The target was a heavy-metal-associated domain-containing protein from Bacillus: MDESKLQTGVIKVGGMVTQHDADKVLRALHEVWGVRGAHISLNDSEAIFSYDEKAASYHDFQQAIADIGFKIDQKEGSRDIKS

The starting binder was a nanobody of 126 residues: EVQLLESGGGLVQAGDSLRLSCAASGRTSSIKGMGWFRQAPGKEREFVAAIRLSSGTTYYADSVKGRFTISRDNAKNTVYLQMNSLKPEDTAIYYCAATLQLANVSPFDADGYDYWGQGTQVTVSS

This is the structural model for those sequences.
């Protein structure tokens, strides 16, 4: 049986204003090996995802979003939401 | 269609090194990740190493970490497995595998890979 433990992450994404931006971010999340589900809340400027903790980490998603040119923390504050 | 061709296997002594290559051909621009699995006689195929082609992020089985290195040459559509400090328990057929998607699959599970090579034999004598 699958004993994998899924983790959930939420990243505040700066500069994501249009649906086109959201589509780019969603595509980047799907490029993280081990992602299990992802969606975007434009209203909240958030990327929400679940992942296999053995294959991926929260940082991998931060890096994927940053690599395509969006800001992952526009302030000093952090929005690390663990579940 | 993607075809994978492994090379570099052979018979060596414990402590020796070998370098395996896996050349991809066909619709190679669709490949997102590549990995190596191995199967010893009487055992199940097991994960060895994998690499995400876009970022170069690598994954290793605990049994090979520190001794094996996976690397890529995206221009040649080739990945390599440098195997150092080989042990008799590394004896196996080594298979290259490729996946066209990274979402909803694991680098560690053979079921997550879409294409497979024919395998190359590595035999490590004591």

The site took in the target's His30 and Glu31 in a helix, Arg36 and Asp52 in strands, and Glu3, Val32 to Val35, Lys54 and Ala55 in loops. The nanobody met it with all three binding loops, CDR1 to CDR3, and is numbered here straight along its chain. Every structure and outcome below was computed, and none was measured in an experiment.

With aspartate in place of Tyr113, in the nanobody's CDR3, predicted affinity fell sharply. The tyrosine had rested against the target's Trp33, and the mutant had no reliable pose. A short, charged side chain was probably a poor substitute for an aromatic ring beside the tryptophan's broad, largely nonpolar surface.

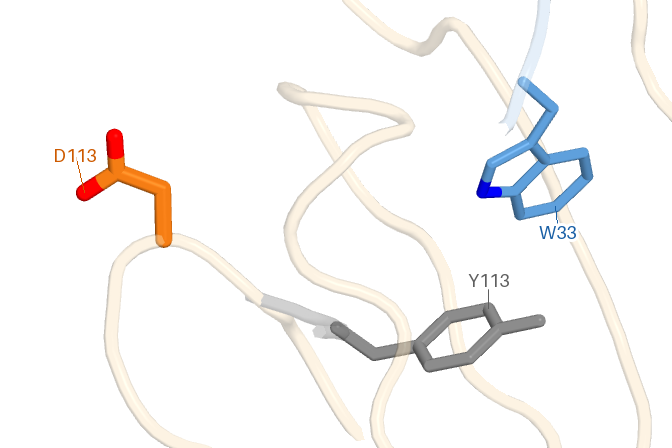
Aspartate (orange) in place of Tyr113 (gray) beside the target's Trp33 (blue), with the mutant laid onto the earlier pose. Each close-up shows one of several predicted models, with close polar atoms joined by dashes; the text goes by what most predictions agree on, which may be fewer bonds.

A mutant with proline in place of Ala103, also in CDR3, was predicted to bind far worse. The alanine had touched the target's His30, whereas the proline version could not be placed with confidence. Proline restricts the backbone and removes its amide hydrogen, either of which may have disturbed the loop.

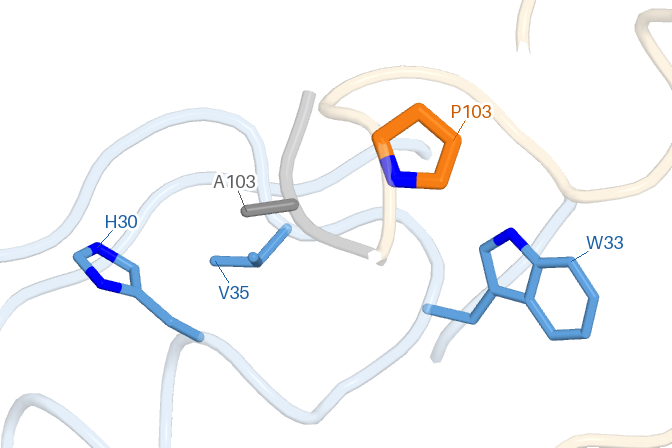
Proline in place of Ala103, overlaid on the earlier pose, with the target's His30, Trp33 and Val35.

Arginine in place of Leu102 sent computed binding far down. This CDR3 leucine had lain against the target's Glu31 and Trp33, its backbone hydrogen-bonded to that of Gly34. No trustworthy complex emerged with arginine. Although it could in principle pair with Glu31, the position seemed to need leucine's nonpolar fit more than a charge.

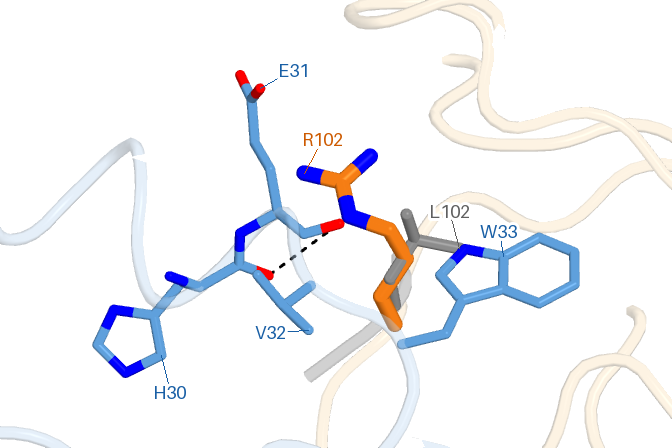
Arginine in place of Leu102, with the target's His30 to Trp33.

Glycine in place of Ala103 was expected to make a weaker binder. It removed the methyl group that had met the target's His30 and left the pose uncertain. Glycine also loosens a backbone, so lost contact and added flexibility were both plausible causes.

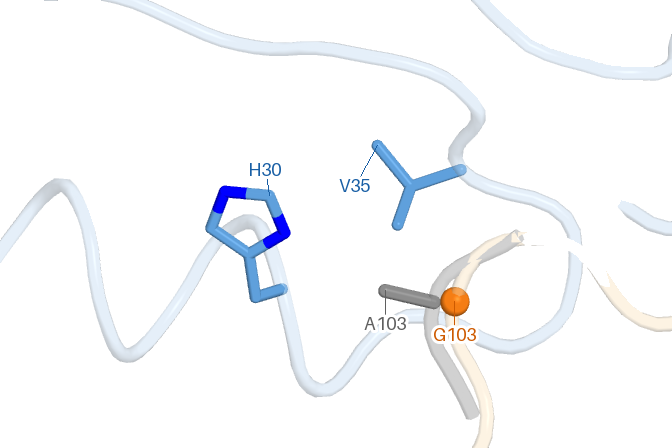
Glycine in place of Ala103, near the target's His30 and Val35.

Tryptophan in place of Ala50, in CDR2, was far inferior by the score. The small alanine had sat directly against the target's Trp33, and the mutant found no convincing pose. Most likely the bulky new ring needed space that the target's own tryptophan occupied.

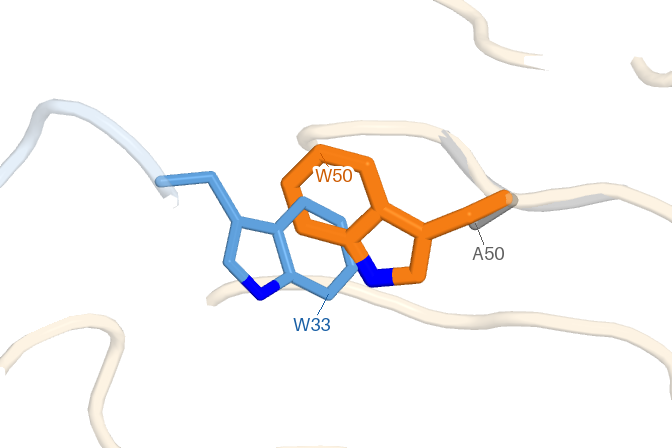
Tryptophan in place of Ala50, superimposed on the earlier pose beside the target's Trp33.

With lysine in place of Ser106, in CDR3, predicted affinity dropped steeply. The serine had only grazed the target's Trp33, Arg36 and Asp52, and the lysine mutant's position was unresolved. Lysine might have paired with Asp52, but its length and a positive charge near Arg36 may have outweighed that.

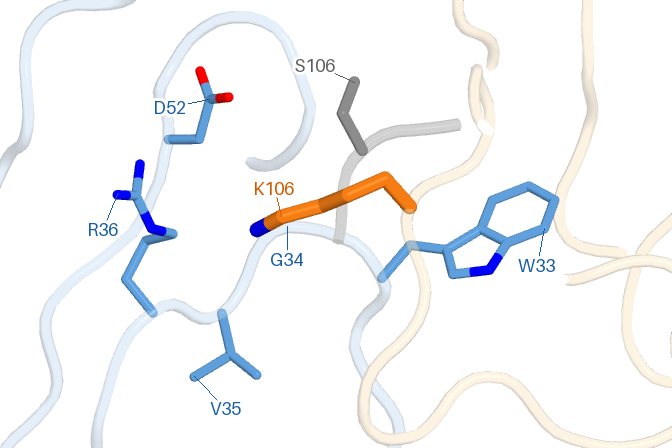
Lysine in place of Ser106, with the target's Trp33 to Arg36 and Asp52.

With tryptophan in place of Phe108, in CDR3, predicted affinity rose. Phenylalanine had lain against the target's Lys54 and Ala55, and the larger ring kept those contacts while also reaching Asp52. Nearby, the nanobody's Ser106 gained hydrogen bonds to the target's Arg36 and Asp52, and the backbone bond to the target's Gly34 passed from Leu102 to Val105. The benefit may therefore have come from both wider coverage and a resettled loop. This mutant became the working design.

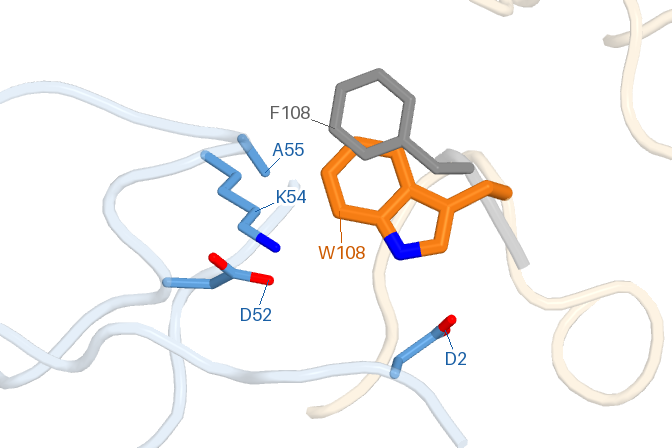
Tryptophan in place of Phe108, with the target's Asp2, Asp52, Lys54 and Ala55.

Leucine in place of Pro107, next door in CDR3, was predicted to bind much worse than the new working design. Proline had pressed against the target's Trp33, and leucine gave no dependable pose. Being nonpolar was apparently not enough: proline's compact ring may have both fitted the tryptophan and held the loop in shape.

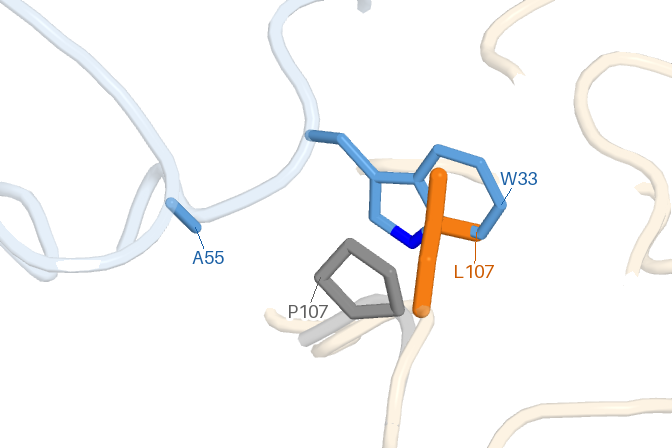
Leucine in place of Pro107, laid onto the earlier pose with the target's Trp33 and Ala55.

Computed binding went down heavily with alanine in place of Leu102. In the working design the leucine touched the target's Trp33, and shortening it left the complex in doubt. Together with the arginine result, this suggested a need for a side chain that was both nonpolar and long enough to reach.

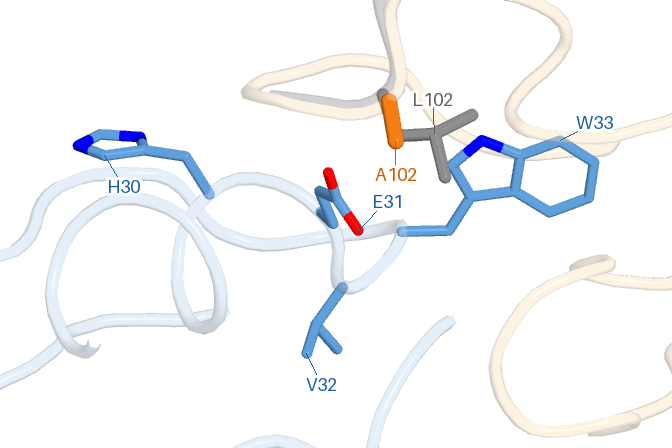
Alanine in place of Leu102, with the target's His30 to Trp33.

Valine in place of Tyr59, in CDR2, was expected to give a much weaker binder. The tyrosine had spanned the target's Trp33 and Ala55, while the valine mutant lacked a credible pose. Valine is hydrophobic but short, and probably could not cover the same surface.

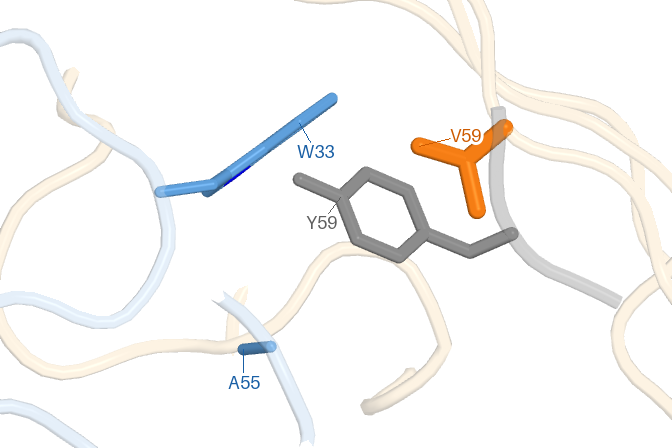
Valine in place of Tyr59, near the target's Trp33 and Ala55.

A mutant with aspartate in place of Val105, in CDR3, scored as far inferior. The valine had used its backbone to hydrogen-bond with the target's Gly34 and Arg36. Aspartate has the same backbone groups, yet no pose could be trusted. A charge near the target's Asp52 may have been unwelcome, though the contacts did not settle the cause.

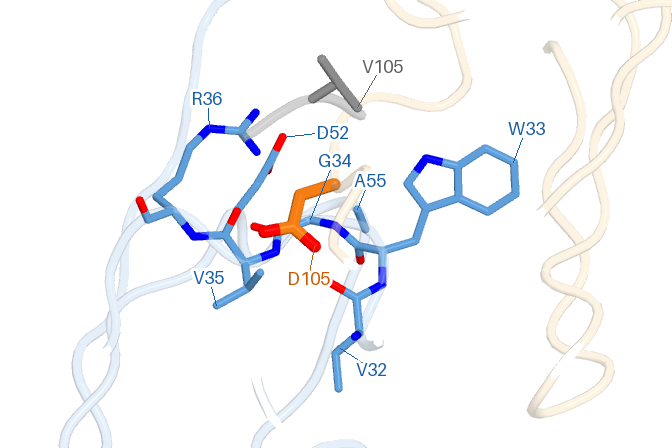
Aspartate in place of Val105, overlaid on the earlier pose, with the target's Val32 to Arg36, Asp52 and Ala55.

A mutant with lysine in place of Arg52, in the nanobody's CDR2, was predicted to bind better. Both residues hydrogen-bonded to the backbone of the target's Glu31 and lay against Trp33, so the contacts did not explain the gain. Lysine's slimmer tip may simply have fitted more easily. The change joined Trp108 in the working design.

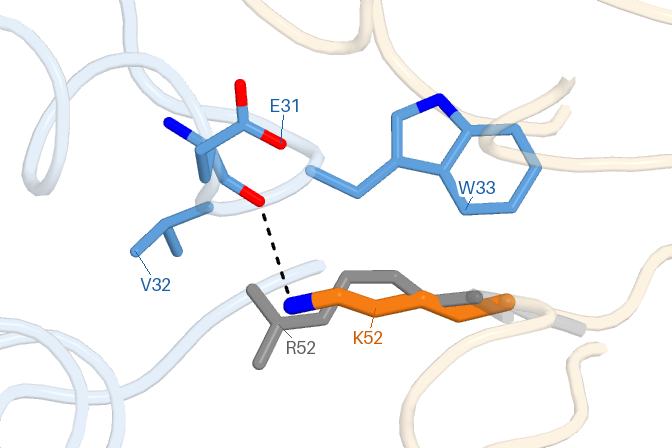
Lysine in place of Arg52, with the target's Glu31, Val32 and Trp33.

Asparagine in place of Pro107 lowered predicted affinity greatly. Proline was then touching both Trp33 and Ala55 on the target, and the mutant could not be positioned reliably. A polar amide offered neither the nonpolar ring nor its backbone restraint, which could account for the loss.

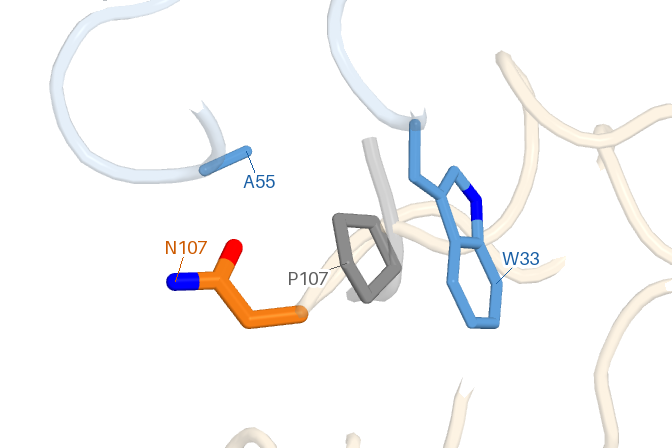
Asparagine in place of Pro107, superimposed on the earlier pose with the target's Trp33 and Ala55.

Alanine in place of Pro107 was also expected to be a far weaker binder. Proline's contacts with the target's Trp33 and Ala55 again gave way to an uncertain pose. Since a small nonpolar residue fared badly alongside a large one and a polar one, the ring itself seemed to matter.

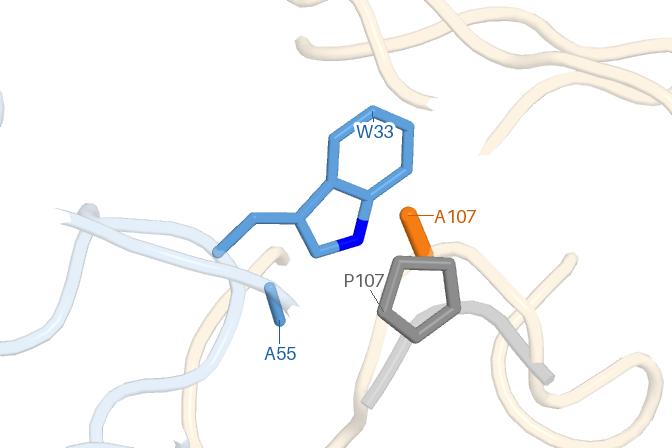
Alanine in place of Pro107, beside the target's Trp33 and Ala55.

With leucine in place of Val105, computed binding went down by a wide margin. The working design's backbone bonds to the target's Gly34 and Arg36 could not be confirmed in the poorly defined mutant complex. The contacts gave no reason why so modest a change should cost so much.

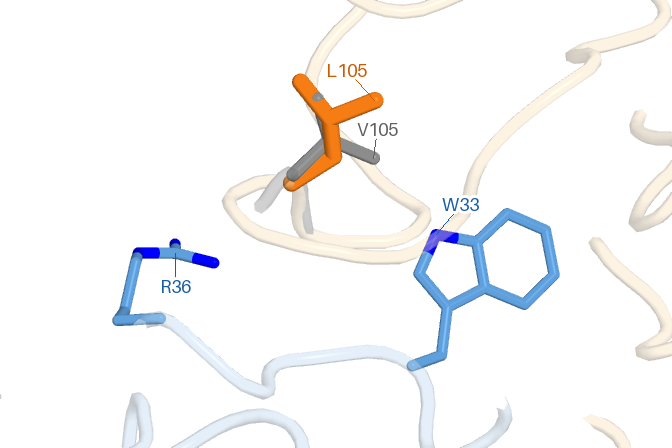
Leucine in place of Val105, near the target's Trp33 and Arg36.

Glycine in place of Ala103, now in a design carrying Lys52 and Trp108, was predicted to bind far worse. Here the alanine both touched the target's His30 and formed a backbone hydrogen bond with it. Glycine kept the bond but lost the packing, which pointed to the value of the methyl group, although extra flexibility may also have contributed.

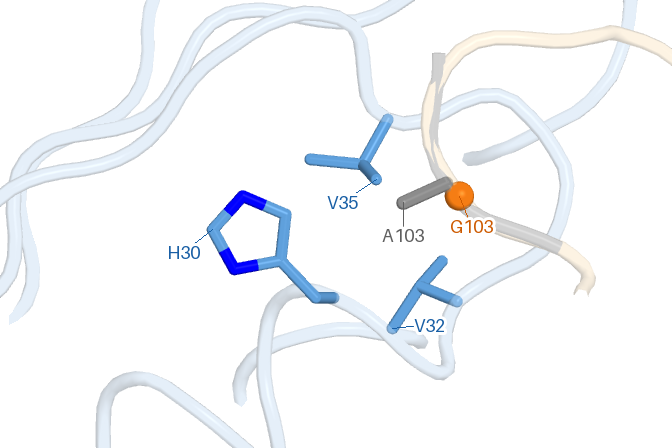
Glycine in place of Ala103, with the target's His30, Val32 and Val35.

With tyrosine in place of Val105, computed binding went up, and the change was kept in the working design. The backbone bonds to the target's Gly34 and Arg36 remained, while the nanobody's Pro107 lost its contact with the target's Ala55. No new contact accounted for the gain. A flat aromatic ring may have suited the space or the loop's shape in a way that leucine and aspartate did not.

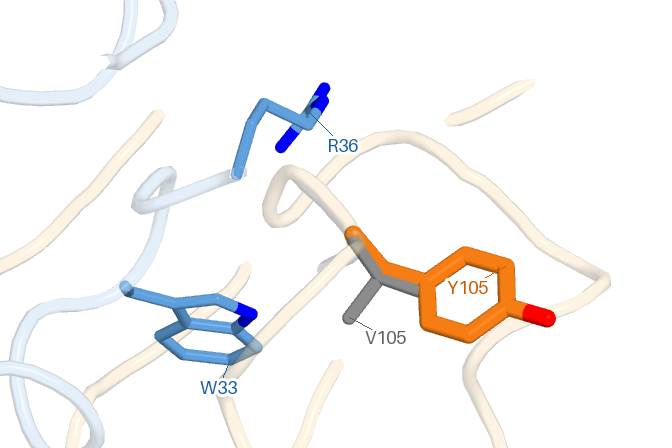
Tyrosine in place of Val105, near the target's Trp33 and Arg36.

The best design overall carried Lys52, Tyr105 and Trp108. It was predicted to bind far better than the starting nanobody, and its interface was modelled with confidence.

Its sequence was: EVQLLESGGGLVQAGDSLRLSCAASGRTSSIKGMGWFRQAPGKEREFVAAIKLSSGTTYYADSVKGRFTISRDNAKNTVYLQMNSLKPEDTAIYYCAATLQLANYSPWDADGYDYWGQGTQVTVSS

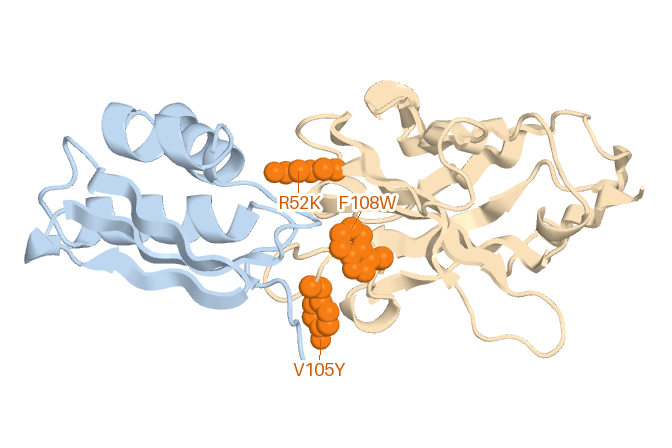
The final complex, with the target in pale blue, the nanobody in pale orange and the side chains that differ from the start as orange spheres.

Above all, the predictions favored a close-fitting pocket around the target's Trp33, formed by the nanobody's Ala50, Lys52, Tyr59, Leu102, Pro107 and Tyr113. That meant a small residue at 50, aromatic rings at 59 and 113, a sizeable nonpolar chain at 102 and proline at 107. At 52, lysine was preferred to arginine, with the same bond to the target's Glu31 backbone.

Around that pocket, the predictions favored alanine at 103 against the target's His30, tyrosine at 105, a small serine at 106 bonding to the target's Arg36 and Asp52, and tryptophan at 108 over its Lys54 and Ala55. The backbones of the nanobody's Asn104 and Tyr105 held the target's Gly34 to Arg36 stretch. In the final model, the nanobody's Lys32 formed a salt bridge with the target's Glu31, and Asp109 formed one with Arg36 while sitting near the like-charged Glu3, though neither position was varied.

The changes to avoid, by these predictions, were new charges at 102, 105, 106 or 113, bulk at 50, shorter side chains at 59 or 102, leucine at 105, glycine or proline at 103, and replacing the proline at 107.